Q: The target is a YcfA family protein from Cyanophyceae: MTKKEKLEKKAKERPQNLTFEEFETLLRQSGWILSRQKGSHRLWCSPNRQLLPIQPRKDGKAKLYQVQQFLNYQEEEKQCL

The starting nanobody, numbered sequentially, is: QVQLQESGGGLVMTGGSLRLSCAVSGRTSSVEAVAWFRQAPGKEREFVSGMLWNDGSTYSADSVKDRFTISRDKTKNTVYLQMNSLKPEDTAVYYCAAVALDYDSSRGGWQLYFYWGQGTQVTVSS

In silico complex, binder last:
């Protein structure tokens, strides 16, 4: 399994265990580009022009609703193919 | 609107080096970030290295971070990817991409848009 596939599986099945660093790695491996940052807020842009502002939880984990927003965008992009 | 043109690809032996260029033209002042991606035959396009335009901070994939360096020349509106210690698994078409502000009349405002170059082939032979 590729790093992207491992992280996608973790994001879908055990999102509470996904670190913010792992989440950003998944975004990069999915073709998203970090476009802006301000403080802890980081704005990611997809090739299909979706925007996702994210920031870490205090414990360094990804925020569950932001992971779900990402997964929803990725599913929409697949359906448009 | 932003246009991107890659150059500098070619054939190189394992352990060798190449420097890719991405010429950025059009509304270059609206660029927020530039990144390099690559796609090997039969594989998905993958992130290589990126740069935030305003502060120059950079990020690279773990597989290349100690071998590849992204940089730019503001006077030429050109972004570079210096690739050292090349391996056969680095063989791919390399694309530069940019995120820039552009006006979207259908939405009535400025939006972030993703632009792609046409790609340049890098082949690393053993």
């Amino acid at each position: 399994m590729t790093k992207k596939e491992k992280l996608e599986k973790k994001a879908k099945e055990r999102p509470q265990n996904l670190t913010f660093e792992e989440f950003e790695t998944l975004l990069r491996q999915s073709g998203w580009i970090l476009s802006r940052q301000k403080g802890s807020h980081r704005l990611w842009c997809s090739p299909n022009r979706q925007l996702l502002p994210i920031q870490p939880r205090k414990d360094g984990k990804a925020k569950l609703y932001q992971v779900q927003q990402f997964l929803n965008y990725q599913e929409e992009e697949k359906q448009c193919l | 609107q932003v246009q991107l043109q890659e150059s500098g690809g070619g054939l190189v032996m394992t352990g060798g080096s190449l420097r890719l260029s991405c010429a950025v033209s059009g509304r270059t002042s609206s660029v927020e970030a530039v990144a390099w991606f690559r796609q090997a035959p039969g594989k998905e396009r993958e992130f290589v290295s990126g740069m935030l335009w305003n502060d120059g901070s950079t990020y690279s994939a773990d597989s290349v971070k100690d071998r590849f360096t992204i940089s730019r020349d503001k006077t030429k509106n050109t972004v570079y990817l210096q690739m050292n210690s090349l391996k056969p698994e680095d063989t791919a078409v390399y694309y530069c991409a940019a995120v820039a502000l552009d006006y979207d009349s259908s939405r009535g405002g400025w939006q972030l848009y993703f632009y792609w170059g046409q790609g340049t082939q890098v082949t690393v032979s053993s």

A: All structures and binding effects here are computed estimates, untested by experiment.

Q: The first design is S57→G/Y59→F in the binder's CDR2, where S57 grazes target Q37 and Y59 rests against target L34. Would you expect this to destabilise the complex?

A: Yes, it is likely destabilised severely, and no reliable pose emerges. Glycine may loosen the loop, and phenylalanine lacks tyrosine's hydroxyl, but their effects cannot be separated. The starting sequence remains the template for further substitutions.

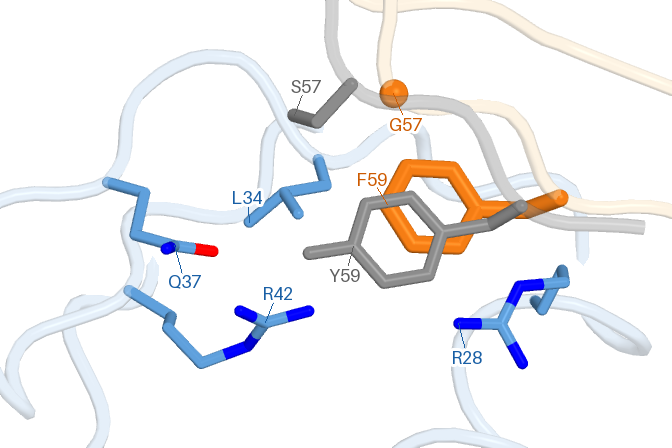
S57→G/Y59→F near target L34 and Q37, with old side chains gray, new ones orange and target residues blue. Dashes in these pictures mark polar contacts in a single prediction; some don't hold up in repeat predictions, and the text doesn't count them.

Q: How would you classify the effect on binding of Y59→M alone, at that same contact with target L34?

A: Predicted binding is greatly decreased, with no dependable pose. A flexible methionine probably cannot replace tyrosine's flat ring and hydroxyl.

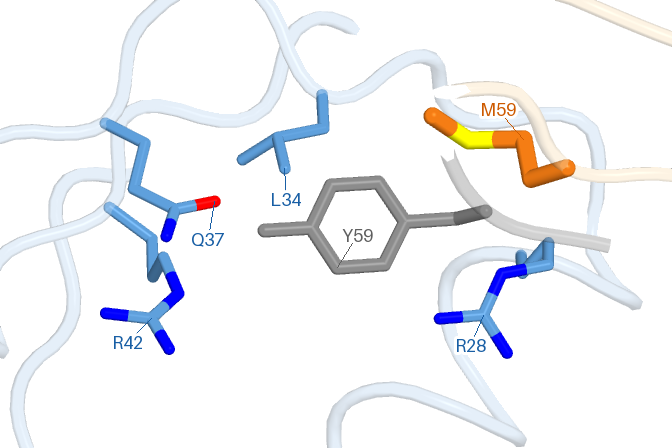
Y59→M near target R28 and L34.

Q: In CDR3, binder Y113 lies against target R49. Does Y113→R give better affinity than the template has?

A: No, predicted affinity is poorer. The pose is uncertain, but placing one positive charge beside another plausibly causes repulsion.

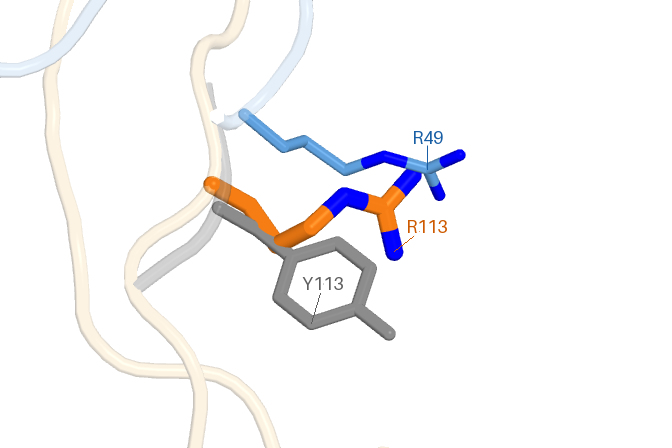
Y113→R beside target R49.

Q: Binder A33, in CDR1, lightly touches the target strand at I33, L34 and S35. Is binding stronger or weaker with A33→G?

A: Much stronger in the prediction, so this becomes the template. Glycine keeps the same light contacts, while binder E32 gains a hydrogen bond to target S35 and packing against target R36. Removing the methyl may let the loop settle closer. That apparently outweighs binder L52 losing target Q37 and binder E44 approaching the like-charged target E5.

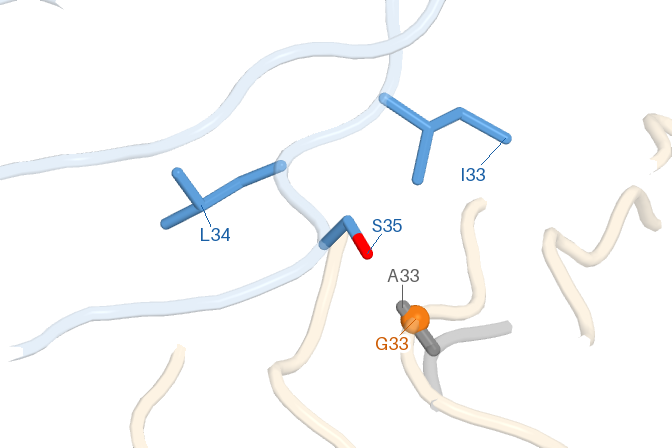
A33→G beside target I33, L34 and S35.

Q: Binder A97, at the base of CDR3, just brushes target I33. Is A97→E likely to strengthen binding?

A: No, it probably weakens it greatly, and the binder cannot be placed reliably. A larger, charged side chain is presumably hard to accommodate beside a hydrophobic isoleucine.

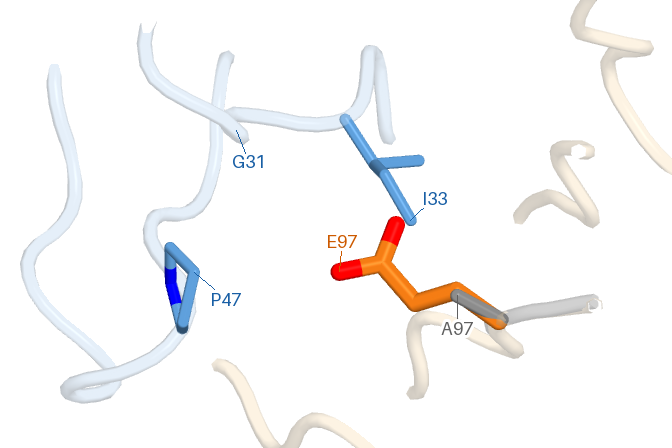
A97→E overlaid on the template's pose, near target G31, I33 and P47.

Q: Binder Y59 now contacts target R28, L34 and W44 and hydrogen-bonds to the L34 backbone. Is Y59→K deleterious?

A: Yes, severely so by prediction, with no trustworthy pose. Lysine gives up the ring and hydroxyl, and may also bring positive charge too near target R28.

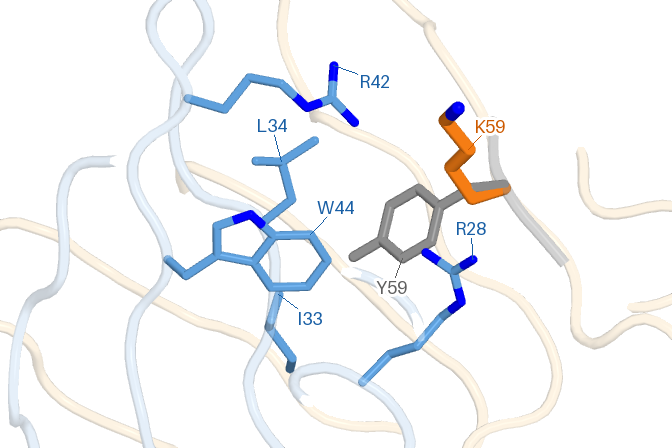
Y59→K overlaid on the template's pose, near target R28, L34 and W44.

Q: Binder L101, in CDR3, only skims target R36. Would you expect L101→M to destabilise the complex?

A: No, stability likely stays about the same, and the template keeps leucine. Methionine touches target R36 just as lightly, suggesting a peripheral position.

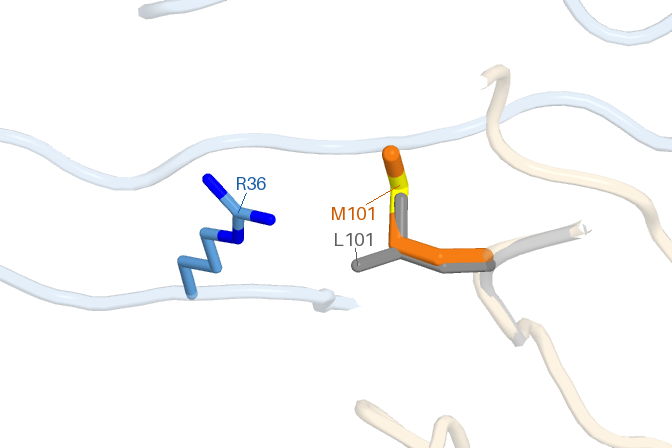
L101→M near target R36.

Q: Back at binder Y113, against target R49, does Y113→D leave binding increased, decreased or unchanged?

A: Increased, according to the prediction, and D113 joins the template. Aspartate still packs against target R49 and adds a salt bridge, although the backbone of binder L112 loses its hydrogen bond to that arginine. Together with the Y113→R result, this suggests that complementary charge matters here.

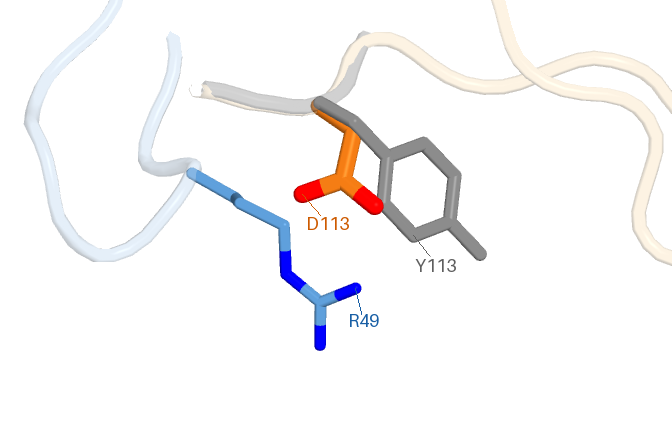
Y113→D beside target R49.

Q: Binder E32 lies against target S35 and R36, with a hydrogen bond to the first and a salt bridge to the second. Does E32→D improve affinity?

A: No, predicted affinity is far poorer, and the pose is unresolved. Being one carbon shorter, aspartate may hold its charge close to the interface without reaching those partners.

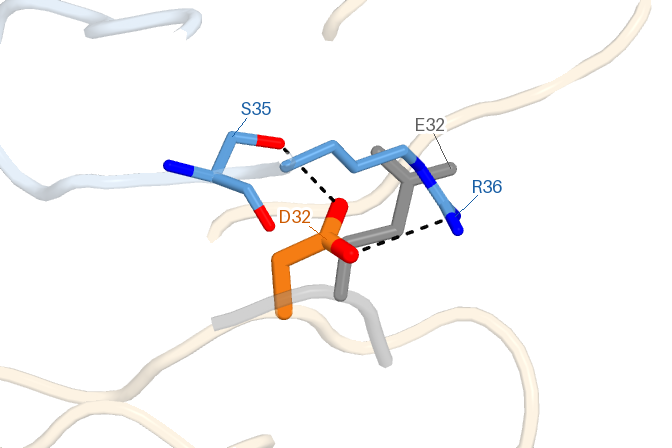
E32→D near target S35 and R36.

Q: Binder L112, in CDR3, leans on target L51. Is binding stronger or weaker with L112→I?

A: Neither; it is predicted to be about equal, so leucine stays. Isoleucine keeps target L51 and adds target C45. Binder L52 regains target Q37, while binder D113 loses its packing against target R49. Either hydrophobic shape seems to fit.

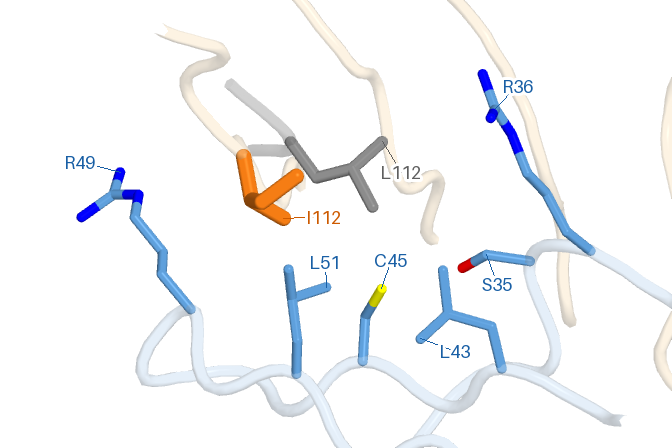
L112→I near target C45, R49 and L51.

Q: Binder G33 grazes target I33 and L34, and binder F114, in CDR3, covers target I33, S46 and P47. Is G33→Y/F114→L likely to strengthen binding?

A: No, it probably weakens it sharply, leaving no credible pose. Tyrosine may crowd a spot where even alanine does worse than glycine, and leucine removes a broad ring. Either could be responsible.

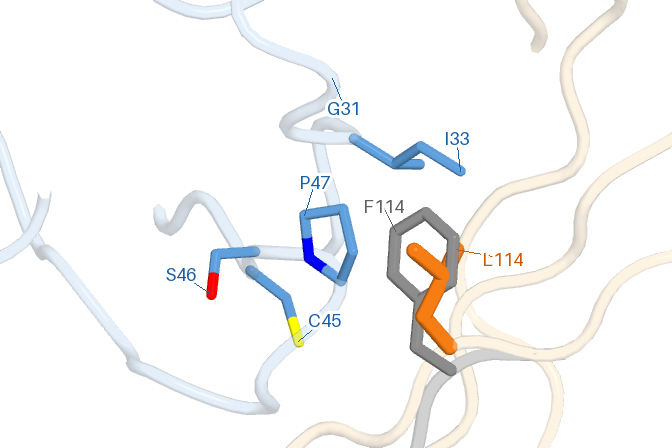
F114→L from this design, overlaid on the template's pose near target I33, S46 and P47.

Q: Binder E32 still bonds to target S35 and R36, and binder L52, in CDR2, spans target L34, S35 and R36. Is E32→S/L52→I deleterious?

A: No, it is predicted to be advantageous, and both substitutions enter the template. Serine gives up the salt bridge and only brushes target S35, while isoleucine contacts target L34, R36 and Q37. Binder L112 gains target R49 and Q50, though binder D113 loses its packing on R49. A better overall fit may offset the lost bridge, but neither substitution can be credited alone.

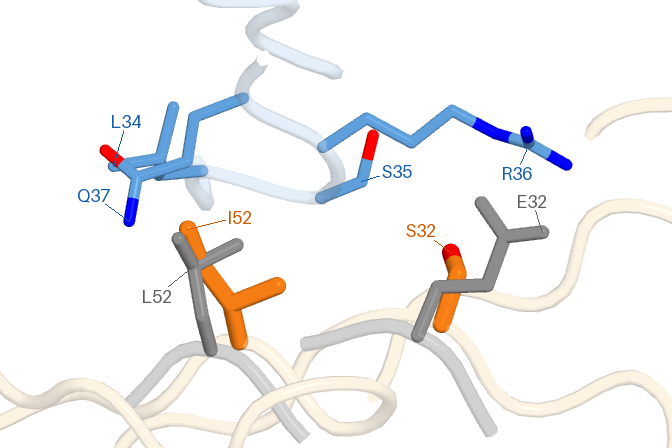
E32→S/L52→I along target L34, S35, R36 and Q37.

Q: With binder I52 against target L34, R36 and Q37, would you expect I52→F to destabilise the complex?

A: Yes, it is likely destabilised greatly. Phenylalanine adds target S35, binder S32 hydrogen-bonds to that serine, and binder W116 reaches target P47. However, binder Y59 loses its packing on target L34 and W44 and its bond to the L34 backbone. The bulkier ring seems to gain contacts at the expense of more valuable ones.

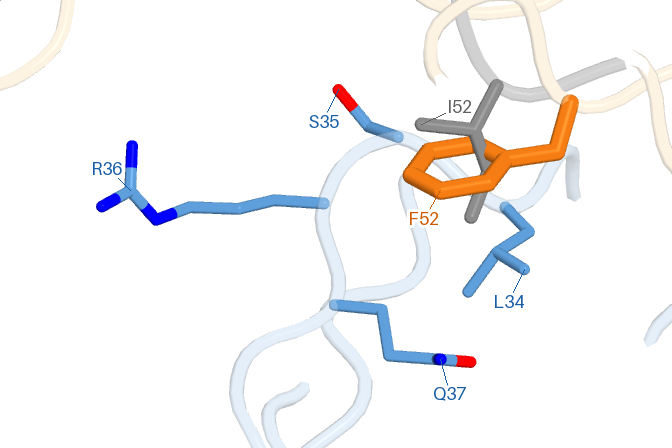
I52→F along target L34, S35, R36 and Q37.

Q: Binder Y59 has those contacts in the template and also touches target R28. How would you classify the effect of Y59→W?

A: Predicted binding is greatly decreased. Tryptophan keeps target R28 and L34 but loses W44 and the backbone hydrogen bond, and binder L112 loses target Q50. Aromatic character alone seems insufficient: the site probably needs tyrosine's size and hydroxyl together.

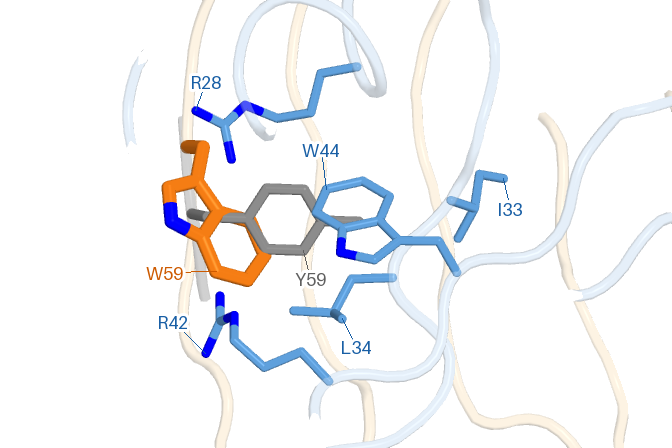
Y59→W near target R28, L34 and W44.

Q: Does F114→I, at the binder's contact with target I33, S46 and P47, give better affinity?

A: No, computed affinity is far poorer. Isoleucine keeps all three partners and adds target C45, so the contacts do not explain the loss. A flat ring may simply fit this surface better than a branched chain.

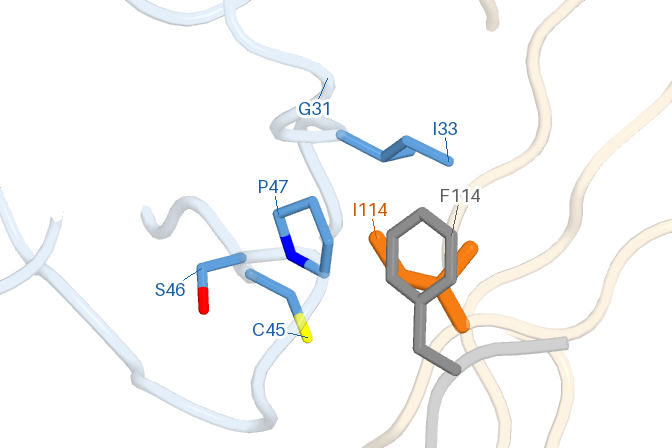
F114→I near target I33, C45, S46 and P47.

Q: Binder S32 brushes target S35, and binder I52 meets target L34, R36 and Q37. Is binding stronger or weaker with S32→T/I52→Y?

A: Weaker, in the prediction. Threonine packs against target S35 and hydrogen-bonds to its side chain and backbone. Tyrosine adds target S35 and a bond to the target Q37 backbone. Binder W116 also reaches target P47, and binder E44 moves clear of target E5. These gains leave the decline unexplained; bulk at binder position 52 may again be costly, but it is not isolated here.

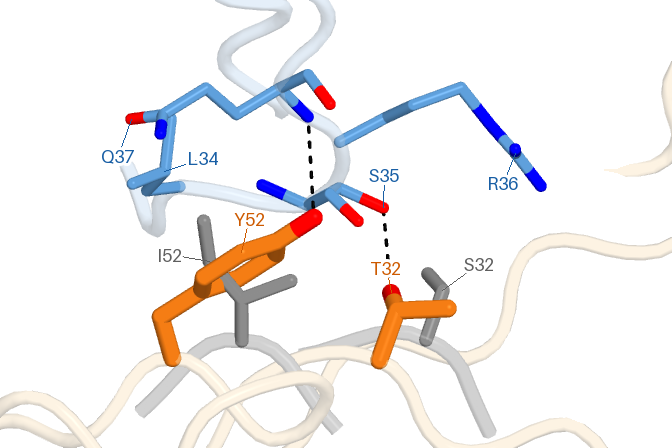
S32→T/I52→Y along target L34, S35, R36 and Q37.

Q: S32→E/D113→Y restores two starting residues, replacing the binder's light touch on target S35 and its salt bridge to target R49. Is it likely to strengthen binding?

A: No, it probably weakens it greatly. Glutamate bridges to target R36 again, but tyrosine makes no stable target contact, and binder L112 loses target Q50. The regained bridge apparently cannot replace the lost one, though the two substitutions may share the cost.

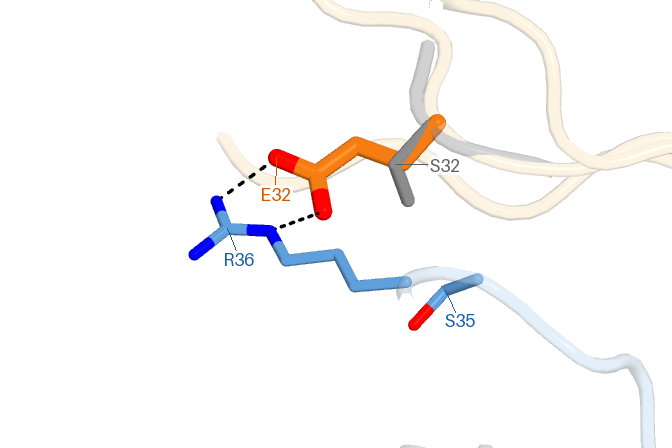
S32→E from this design, near target S35 and R36.

Q: Binder D55, in CDR2, hydrogen-bonds to target Q37, while binder F114 sits on target I33, S46 and P47. Is D55→N/F114→L deleterious?

A: Yes, it is predicted to be highly deleterious, and no convincing pose is found. Losing the ring is a plausible cause, given F114→I, but neutralising the aspartate could contribute too.

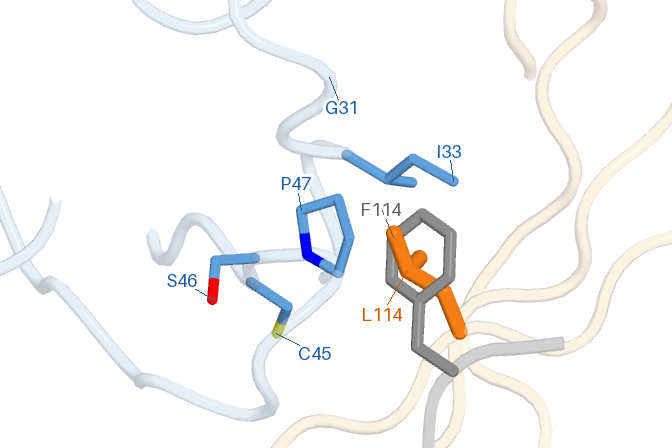
F114→L from this design, overlaid on the template's pose near target I33, S46 and P47.

Q: Binder V34, in CDR1, makes only slight contact with target I33. Would you expect V34→I to destabilise the complex?

A: No, stability likely stays about the same, and valine is retained. Isoleucine's contact is equally slight. Binder D62 loses its salt bridge to target K3, which suggests that this bridge contributes little.

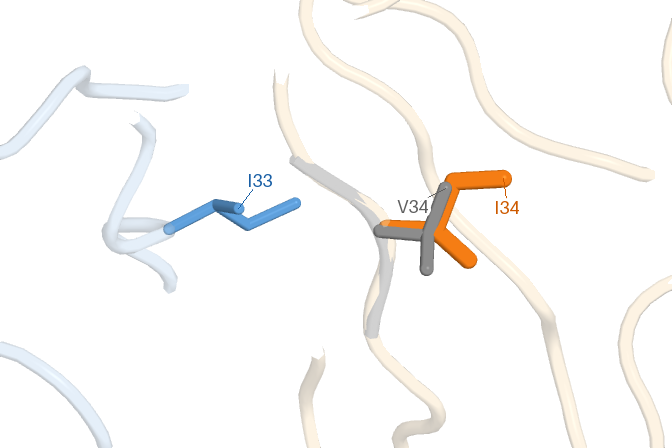
V34→I near target I33.

Q: Which design is best overall?

A: The one carrying E32→S/A33→G/L52→I/Y113→D. It has a confidently modelled interface and is predicted to bind far better than the start: QVQLQESGGGLVMTGGSLRLSCAVSGRTSSVSGVAWFRQAPGKEREFVSGMIWNDGSTYSADSVKDRFTISRDKTKNTVYLQMNSLKPEDTAVYYCAAVALDYDSSRGGWQLDFYWGQGTQVTVSS

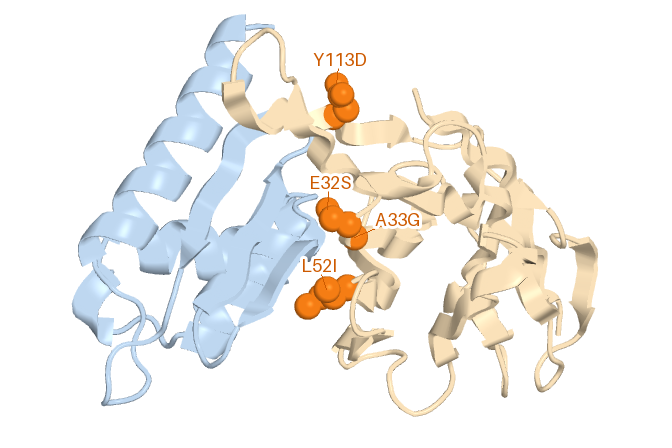
The whole final complex, with the target pale blue, the binder pale orange and side chains that differ from the start as orange spheres.

Q: What does this target want from a binder?

A: The predictions favor a close fit along the target strand from I33 to Q37. Binder A35, F37, V99 and F114 surround target I33, with phenylalanine preferred at 114, where it also covers target S46 and P47. Tyrosine is favored at binder 59, packing against target R28, L34 and W44 and bonding to the L34 backbone. Binder D55 and S57 supply hydrogen bonds to target Q37, and framework F47 meets target R28 and Q29.

Elsewhere on the binder, the predictions favor glycine at 33, serine at 32 paired with isoleucine at 52, leucine or isoleucine at 112, and aspartate at 113 facing target R49. They disfavor replacing Y59 or F114, large rings at 52, aspartate at 32, glutamate at 97 and arginine at 113. Extra contacts offer little predicted benefit when they disturb the ones that already fit.